The surface this antibody Fv is modelled to cover is mostly β-strand, with a few loop residues and a bit of helix around it, and it offers a mix of charged side chains, aromatic rings and backbone groups. The target is a BlaI/MecI/CopY family transcriptional regulator from Bacillota. All the structures and effects below are computed predictions, not measurements, and real binding may differ.

Target sequence: MELTKNEIEIMEVLWSEQRPLTRTEIVNLSVDKSWKDSSIHILLNSLLKKNAIREAGYVRTGKGFGRTFEPTKSGERYYAGILAKIARKTSISMLFSKLIESEDITDETIEELEELLKKKRE

Starting Fv: VH: EVQLVQSGAEVKKPGSSVKVSCKASGGTFKYLVISWVRQAPGQGLEWMGGIDLVRGAANYAQKFQGRVTITADESTSTAYMELSSLRSEDTAVYYCARLGGGGAVYIDSWGQGTLVTVSS VL: NFMLTQPHSVSESPGKTVTISCTRSSGNIEGTPVYWYQQRPGSAPTTVIYRDEGRPSGVPDRFSGSIDSSSNSASLTISGLKTEDEADYYCQSWDVSEISYVFGGGTKLTVL

In silico complex, binder last:
């Protein structure tokens, strides 16, 4: 599976929101995106063809129903694999040091990381 | 929480029609997608069709195209399934169900079932 | 159009674990969400798993769902089997192109 930069940006939005999203929601939640709103249909179709996302169902929109999208297990593994590859090139300790220095890290994120590390040591 | 209550059992002659009702209570009927599923004696579940209650639009399984009509009445919070040209093999329990199709977490609900017996 | 194939029956002893498979005939099992229903004799079905792995409120955590892309299948796993788990189990997904629902053939679970 090979995803473009624009496709990875969409996967990031889907993964961070942890719920199926409509086309419009993906566009609105894609802050500082590298792609134009008009490209969303082409990008979603490419991700569907690559089996990185799936049509999870549909929800009421203001004028009717919109289809919703979510990552497949394969798409999640691909995205996690990118992060792991980056970590191996730099150092997991250095990567976590830079992330901890981030102003955006929350107490909830810290607690989640602590729990994962605890599980790993077992 | 949405509850689905169906009309009572029916006995029909071959060649006639049956119309089964499914009344929703608890929750907002207007926003439901209602499916109809049947189960012949000793057999599995078979999807017949469904209706998007917001749009009033129905879609049907290919097997039932032309024999089934699915409608809804928002004022009574009731969905209907009508099956025409009945045959003995249409003897089954007919369920209405709210099956998951939304983007948000849905709690799926099933009606109690309606036995339709087609006999001479 | 695709089919979902389940074993006709499975059996296992109380307290043990059983896994019921649901294999998709064409297209990827990951392509649409998988649901699981329990039906006791004479009763309407109830949902035990939604969207592959989710448990509705009231469903015990000993029920779990999973997806295996390599075998193109979904699985329902029931641990700590109880006699009350004896029922028919159906998997279900939906066909995007037909906007239609596809049920598996059903699996009879016997607890002995």
């Amino acid at each position: 599976m090979e995803l473009t930069k624009n496709e990875i940006e969409i996967m990031e939005v889907l993964w961070s929101e942890q719920r199926p999203l409509t086309r419009t929601e993906i566009v609105n939640l894609s802050v500082d995106k590298s792609w134009k709103d008009s490209s969303i249909h082409i990008l979603l179709n490419s991700l569907l063809k690559k089996n990185a996302i799936r049509e999870a169902g549909y929800v009421r929109t203001g004028k009717g129903f919109g289809r919703t999208f979510e990552p497949t297990k394969s798409g999640e593994r691909y995205y996690a694999g990118i992060l792991a590859k980056i970590a191996r090139k730099t150092s997991i300790s250095m990567l976590f040091s830079k992330l901890i220095e981030s102003e955006d890290i929350t107490d909830e994120t810290i607690e989640e990381l602590e729990e994962l590390l605890k599980k790993k040591r077992e | 929480e949405v509850q689905l209550v169906q009309s009572g059992a029916e006995v029909k002659k071959p060649g006639s029609s049956v119309k089964v009702s499914c009344k929703a209570s608890g929750g907002t009927f207007k926003y439901l997608v209602i499916s109809w599923v049947r189960q012949a004696p000793g057999q599995g579940l078979e999807w017949m069709g469904g209706i998007d209650l917001v749009r009033g639009a129905a879609n049907y399984a290919q097997k039932f195209q032309g024999r089934v009509t699915i409608t809804a009445d928002e004022s009574t919070s009731t969905a209907y399934m009508e099956l025409s040209s009945l045959r003995s093999e249409d003897t089954a329990v007919y369920y209405c169900a709210r099956l998951g199709g939304g983007g948000a977490v849905y709690i799926d609900s099933w009606g109690q079932g309606t036995l339709v017996t087609v006999s001479s | 159009n695709f089919m979902l194939t389940q074993p006709h029956s499975v059996s296992e002893s109380p307290g043990k674990t059983v896994t019921i498979s649901c294999t998709r005939s064409s297209g990827n099992i990951e392509g649409t969400p998988v649901y699981w229903y329990q039906q006791r004799p004479g009763s309407a079905p109830t949902t035990v798993i939604y969207r592959d792995e989710g448990r509705p409120s009231g469903v015990p955590d000993r029920f779990s769902g999973s997806i295996d892309s390599s075998s193109n299948s979904a699985s329902l796993t029931i641990s700590g089997l109880k006699t009350e788990d004896e029922a028919d189990y159906y998997c279900q997904s939906w066909d995007v192109s037909e906007i239609s629902y596809v049920f598996g053939g059903g699996t009879k679970l016997t607890v002995l």

HC and LC mark the binder's heavy and light chains, each numbered sequentially, not by an antibody scheme. Every mutant is built on and compared with the incumbent, meaning the best design so far.

## Mutant 1: LC W94->F

LC W94 sits in CDR-L3. The starting Fv has no reliably predicted placement on the target, so there is no telling what this tryptophan touches.

Phenylalanine, when placed in the starting design, shifts predicted binding unfavorably, and the tryptophan stays. The mutant's placement is uncertain too, so contacts cannot explain the result. Chemically, the swap gives up some ring surface and the indole NH, a hydrogen bond donor, and either could matter.

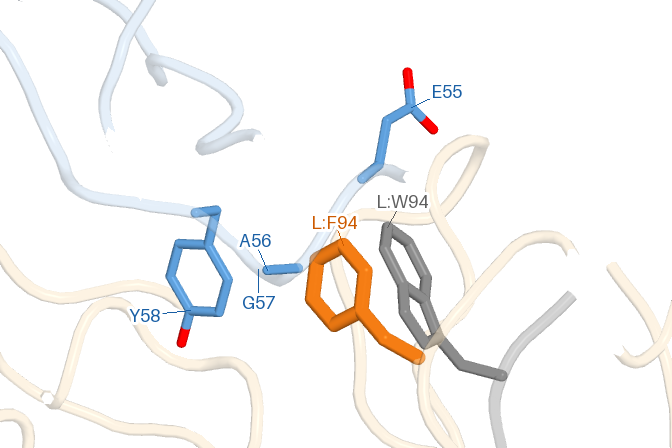
LC W94->F beside target E55, A56, G57 and Y58, with the old side chain in gray, the new one in orange and target residues in blue. Only one of the repeated predictions is pictured each time, with dashes for its possible hydrogen bonds; the text follows the consensus of the predictions, so the two can differ.

## Mutant 2: HC Y31->R

This swap trades an aromatic ring in CDR-H1 for a long, positively charged side chain. The incumbent is still the starting design, so the tyrosine's contacts are unknown.

The HC Y31->R mutant is predicted to bind more avidly, and it becomes the incumbent. The Fv now takes up a definite position, in which HC R31 just grazes target V59 and R60. Such light contact, partly with another arginine, does not really account for the gain.

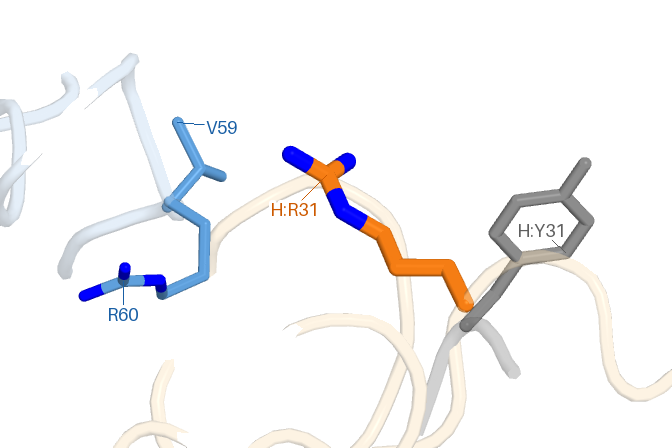
HC Y31->R near target V59 and R60, with the old binder superimposed on the new pose.

## Mutant 3: LC G31->Y

LC G31, in CDR-L1, brushes against target R54 and E55. Tyrosine puts a large ring where there is no side chain.

For this swap, the model expects binding to fall sharply, so the glycine is kept. The mutant has no dependable docking arrangement. My inference is that the loop passes too close to the target strand to accommodate a bulky residue, or needs a backbone shape that glycine adopts easily.

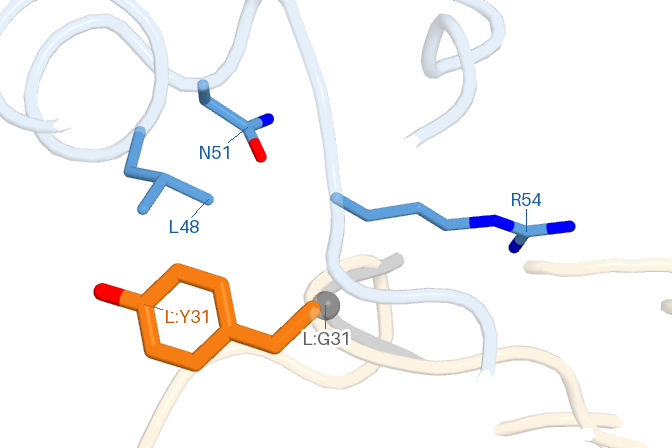
LC G31->Y with target L48, N51 and R54.

## Mutant 4: LC P33->E

Further along CDR-L1, LC P33 rests against target R54 and A56. Glutamate offers a negative charge close to that arginine.

Placed in the incumbent, it shifts predicted binding strongly for the worse and is dropped. The model can no longer settle on a complex, so there is no evidence of a new salt bridge. Proline probably supplies a compact packing surface and a restrained backbone, and a complementary charge seems a poor substitute.

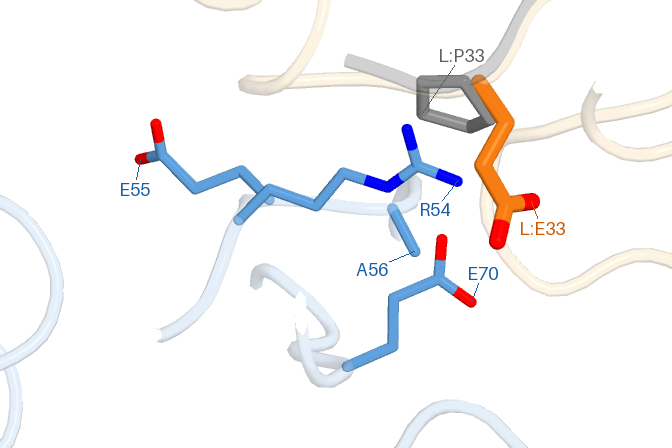
LC P33->E overlaid on the earlier pose, with target R54, E55, A56 and E70.

## Mutant 5: LC P33->S

Here the same proline, lying against target R54 and A56, becomes a small, uncharged serine.

The LC P33->S mutant is expected to bind far less avidly than the incumbent, so the proline remains. Again no trustworthy placement emerges. Since serine also does badly, glutamate's charge and length are unlikely to be the whole explanation. Losing the proline ring is what the two swaps share.

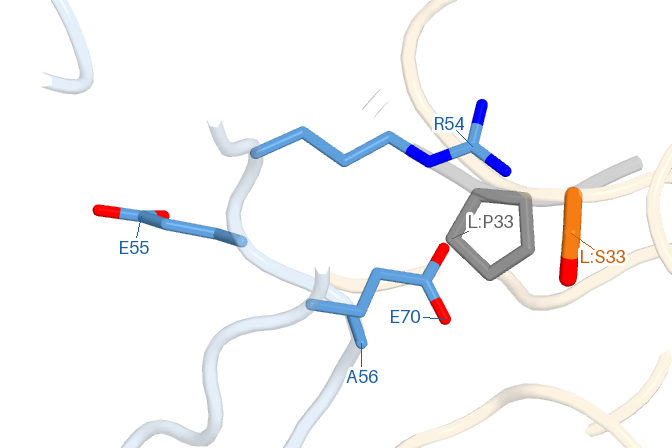
LC P33->S with target R54, E55, A56 and E70.

## Mutant 6: LC Y101->L

LC Y101 belongs to CDR-L3 and makes no consistent contact with the target. Leucine is a smaller, aliphatic replacement.

For LC Y101->L, the model expects binding to rise, and the swap joins HC R31 in the incumbent. The leucine has no lasting target contact either, while a hydrogen bond from the HC G103 backbone to target T68 disappears. The contacts therefore leave the improvement unexplained, though an indirect effect on how the binder's loops sit is possible.

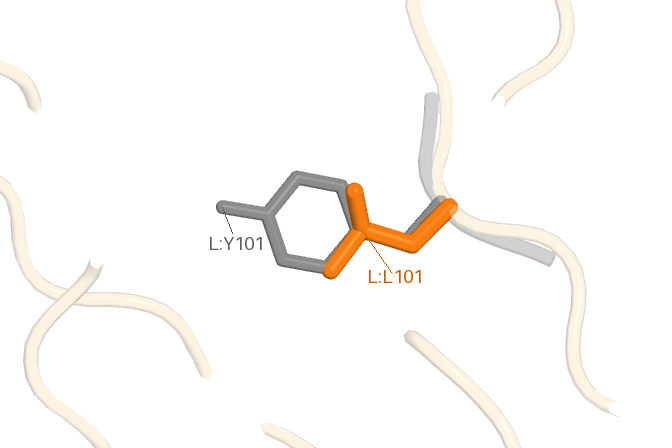
LC Y101->L, with no target residue near enough to be drawn.

## Mutant 7: HC L99->R and HC A104->S

Both swaps make CDR-H3 more polar. HC L99 has no regular partner on the target, and HC A104 only skims target Y58.

Together in the incumbent, they produce a large favorable shift in predicted binding, and both are carried forward. HC R99 lies against target Y58 and hydrogen bonds to both its backbone and its side chain, while HC S104 lightly touches target A56 and G57.

Elsewhere, HC N59 gains a hydrogen bond to target Y58 and packing with target F65, and the HC G103 backbone regains its bond to target T68. HC V105 loses its packing with target G57, and LC E30 its hydrogen bond to target S74.

Arginine suits an exposed tyrosine because it combines reach, a flat packing surface and hydrogen bond donors. That makes it a tempting explanation, but neither swap is tested alone, so the credit belongs to the pair.

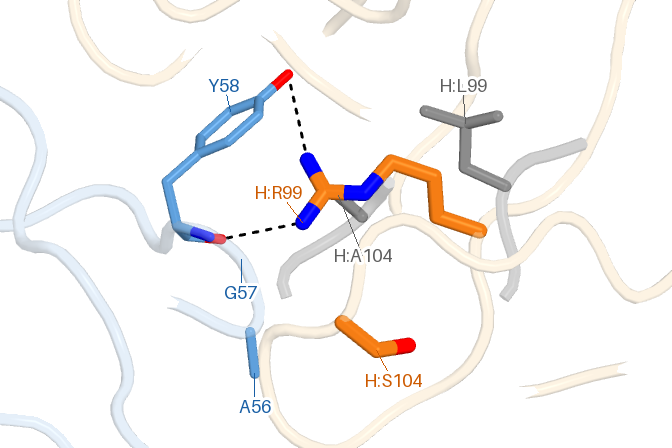
HC L99->R and HC A104->S with target A56, G57 and Y58.

## Mutant 8: LC R51->P

LC R51, in CDR-L2, forms a salt bridge with target E70 but also sits near the positive charge of target R54. Proline removes both the attraction and the possible repulsion.

This mutant should, by prediction, bind far less avidly than the incumbent, and the arginine stays. The Fv no longer has a well-defined position. The salt bridge may outweigh the nearby like charge, although proline could also be distorting the loop.

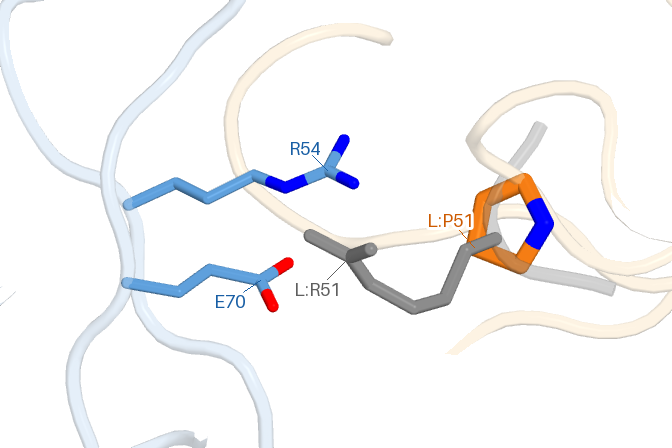
LC R51->P overlaid on the earlier pose, with target R54 and E70.

## Mutant 9: LC E30->W and LC P33->T

In CDR-L1, LC E30 hydrogen bonds to target N51, and LC P33 nestles against target R54 and A56.

For tryptophan and threonine at these positions, the model expects binding to fall steeply, and neither is kept. LC W30 now leans on target N51, while LC T33 touches target R54 and hydrogen bonds to target E70, without the packing on target A56. HC V105 gains a backbone-to-backbone hydrogen bond with target A56, and LC R51 a salt bridge with target E76. The salt bridge from LC E53 to target K73 gives way to simple packing.

New contacts evidently need not add up to a better design. Losing the proline is a plausible cause, given the single swaps there, but the tryptophan's share is unknown.

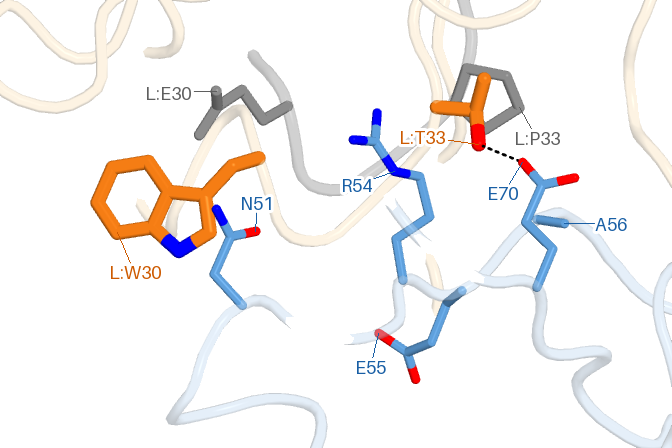
LC E30->W and LC P33->T with target N51, R54, E55, A56 and E70.

## Mutant 10: HC S104->V and LC R51->N

HC S104 makes glancing contact with target A56 and G57, and LC R51 pairs with target E70 while lying near target R54. The swaps add a branched hydrophobe and remove a positive charge.

Introduced into the incumbent, they shift computed binding very unfavorably and are discarded. The complex is too uncertain to read contacts from. Both replacements of LC R51 give up the charge that pairs with target E70, which suggests a common cause, but valine could also crowd CDR-H3.

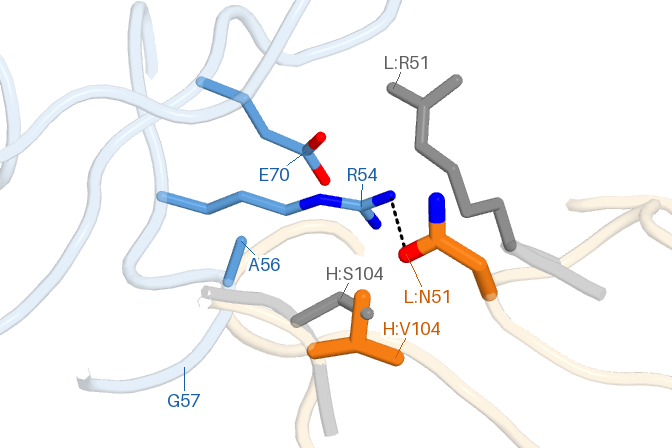
HC S104->V and LC R51->N with target R54, A56, G57 and E70.

## Mutant 11: LC G31->R and LC P33->Q

In the current incumbent, LC G31 makes a backbone-to-backbone hydrogen bond with target E55, and LC P33 sits on target R54 and A56. Both receive long, polar side chains.

The double mutant is expected to bind much less avidly, leaving the incumbent unchanged. LC R31 packs against target L48 and E55 and forms a salt bridge with the latter, but the backbone bond is gone. LC Q33 contacts target R54, A56 and E70, hydrogen bonding to that glutamate. Flexible side chains probably compensate poorly for the close fit of glycine and proline, though the cost cannot be divided between the swaps.

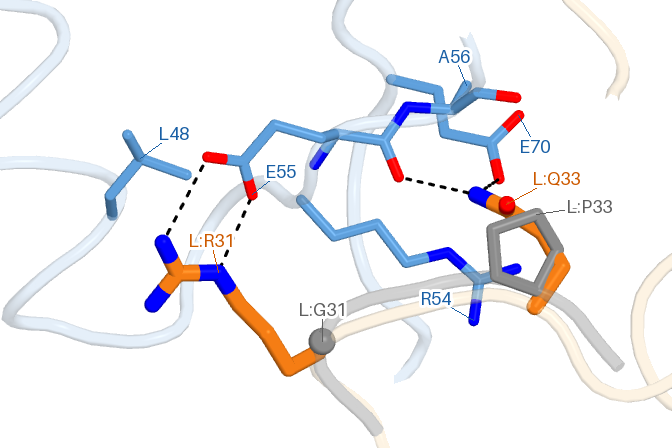
LC G31->R and LC P33->Q with target L48, R54, E55, A56 and E70.

## Mutant 12: HC G103->F

HC G103, in CDR-H3, uses its main chain to hydrogen bond with the backbone of target Y58 and with target T68.

For phenylalanine here, the model expects binding to fall a long way, and the glycine is retained. The ring packs against target V59, but the position's hydrogen bonds are lost. Making room for a side chain likely pulls the loop's backbone away from its partners.

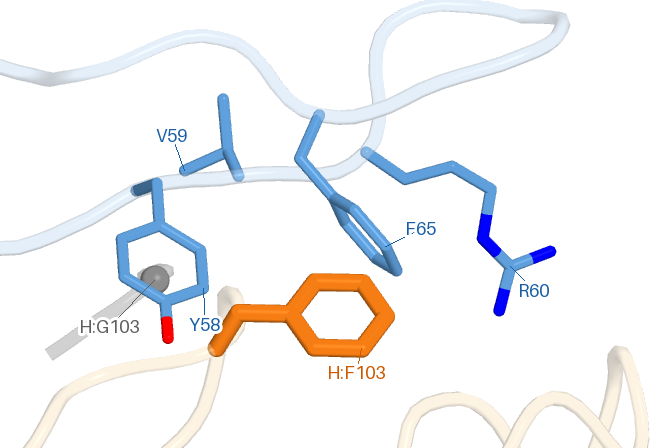
HC G103->F with target Y58, V59, R60 and F65, the old binder superimposed on the new pose.

## Mutant 13: HC G103->I

The same glycine, bonded through its backbone to target Y58 and T68, now becomes isoleucine, which is smaller than phenylalanine but β-branched.

In the incumbent, this swap moves predicted binding sharply downward and is not adopted. No reliable binding geometry comes out. With aromatic and aliphatic residues both doing badly, the likely requirement is glycine's small size or its backbone freedom.

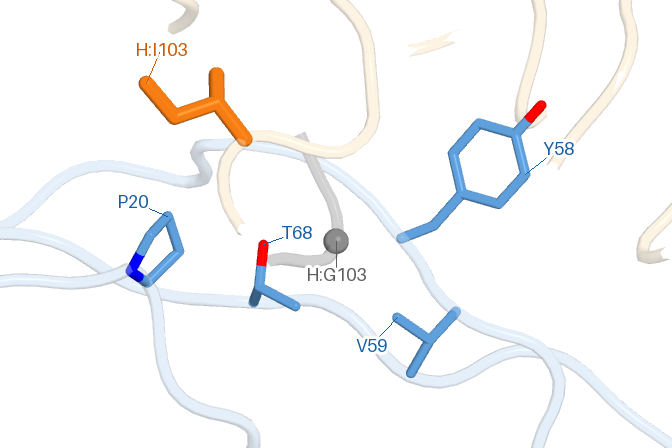
HC G103->I overlaid on the earlier pose, with target P20, Y58, V59 and T68.

## Mutant 14: HC G103->L and LC E30->L

Leucine replaces both HC G103, with its backbone bonds to target Y58 and T68, and LC E30, which hydrogen bonds to target N51.

According to the model, this mutant should bind far less avidly than the incumbent, so both swaps are left behind. Its position on the target is unresolved. The other HC G103 mutants suggest that losing the glycine could be enough, so this says little about LC E30.

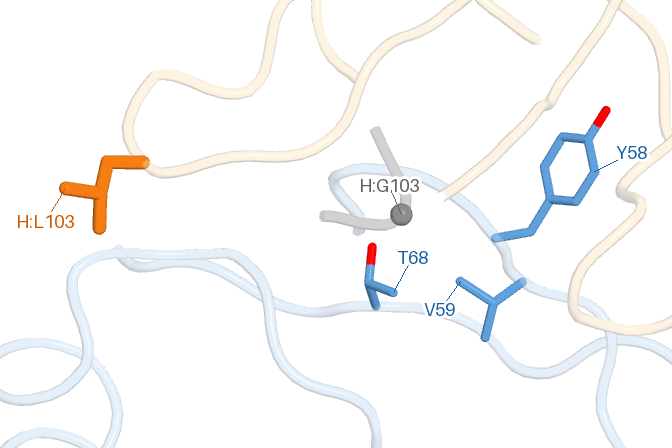
The HC G103->L swap overlaid on the earlier pose, with target Y58, V59 and T68.

## Mutant 15: HC R99->M and LC P33->N

HC R99 packs against and hydrogen bonds to target Y58, while LC P33 contacts target R54 and A56. They become methionine and asparagine, respectively.

For this pair, the model expects binding to fall heavily, and the incumbent stands. There is no credible complex to inspect. Methionine keeps much of arginine's length without its hydrogen bond donors, but replacing the proline is costly on its own in other mutants, so the arginine's contribution is not isolated.

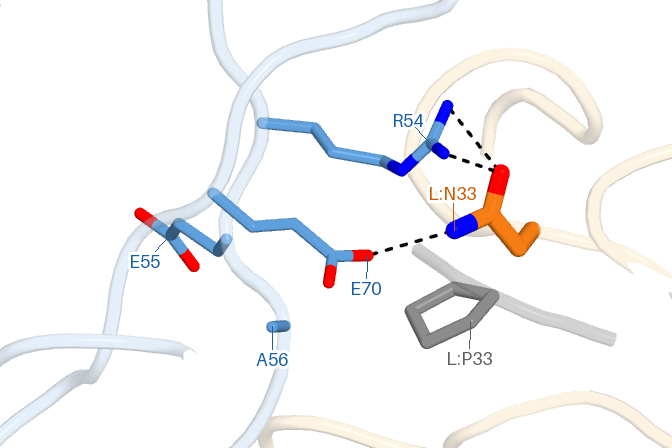
The LC P33->N swap with target R54, E55, A56 and E70.

## The resulting design

The best design overall is mutant 7, which carries HC Y31->R, HC L99->R, HC A104->S and LC Y101->L. It is predicted to bind far better than the starting Fv, with a confidently modelled interface.

Final Fv: VH: EVQLVQSGAEVKKPGSSVKVSCKASGGTFKRLVISWVRQAPGQGLEWMGGIDLVRGAANYAQKFQGRVTITADESTSTAYMELSSLRSEDTAVYYCARRGGGGSVYIDSWGQGTLVTVSS VL: NFMLTQPHSVSESPGKTVTISCTRSSGNIEGTPVYWYQQRPGSAPTTVIYRDEGRPSGVPDRFSGSIDSSSNSASLTISGLKTEDEADYYCQSWDVSEISLVFGGGTKLTVL

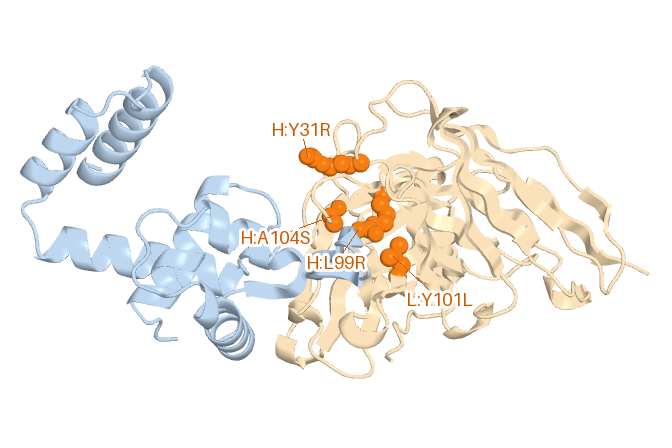
The whole final complex, with the target in pale blue, the binder in pale orange and side chains that differ from the start as orange spheres.

## What this target wants

The predictions favor loops that bring their backbone right up to the target's strand. That means glycine at LC 31, bonding to target E55, and at HC 103, bonding to target Y58 and T68, with proline at LC 33 against target R54 and A56. Tryptophan is preferred to phenylalanine at LC 94. In the final complex it lies along target E55 through Y58 and hydrogen bonds to the backbone of target E55, which a phenyl ring cannot do.

Target Y58 is the hub for side chain contacts, and the favored design surrounds it with both polar and hydrophobic partners. HC R99 and HC N59 supply hydrogen bonds, while HC V105 and LC I99 supply packing. HC N59 and LC I99 also reach target F65. Around this center, HC R55 and HC A57 rest on target R60, LC V96 meets target E55 and R67, and LC E30 bonds to target N51.

CDR-L2 provides complementary charges: LC R51 for target E70, LC D52 for target R54 and LC E53 for target K73, though only the first is varied here. The predictions also favor HC R99 and HC S104 as a pair, and HC R31 and LC L101 for reasons the contacts leave open.

What they disfavor is bulk at either glycine, a polar replacement for LC P33, and probably loss of the positive charge at LC 51. On this surface, the modelled designs fare better keeping a close backbone fit than trading it for extra side chain contacts.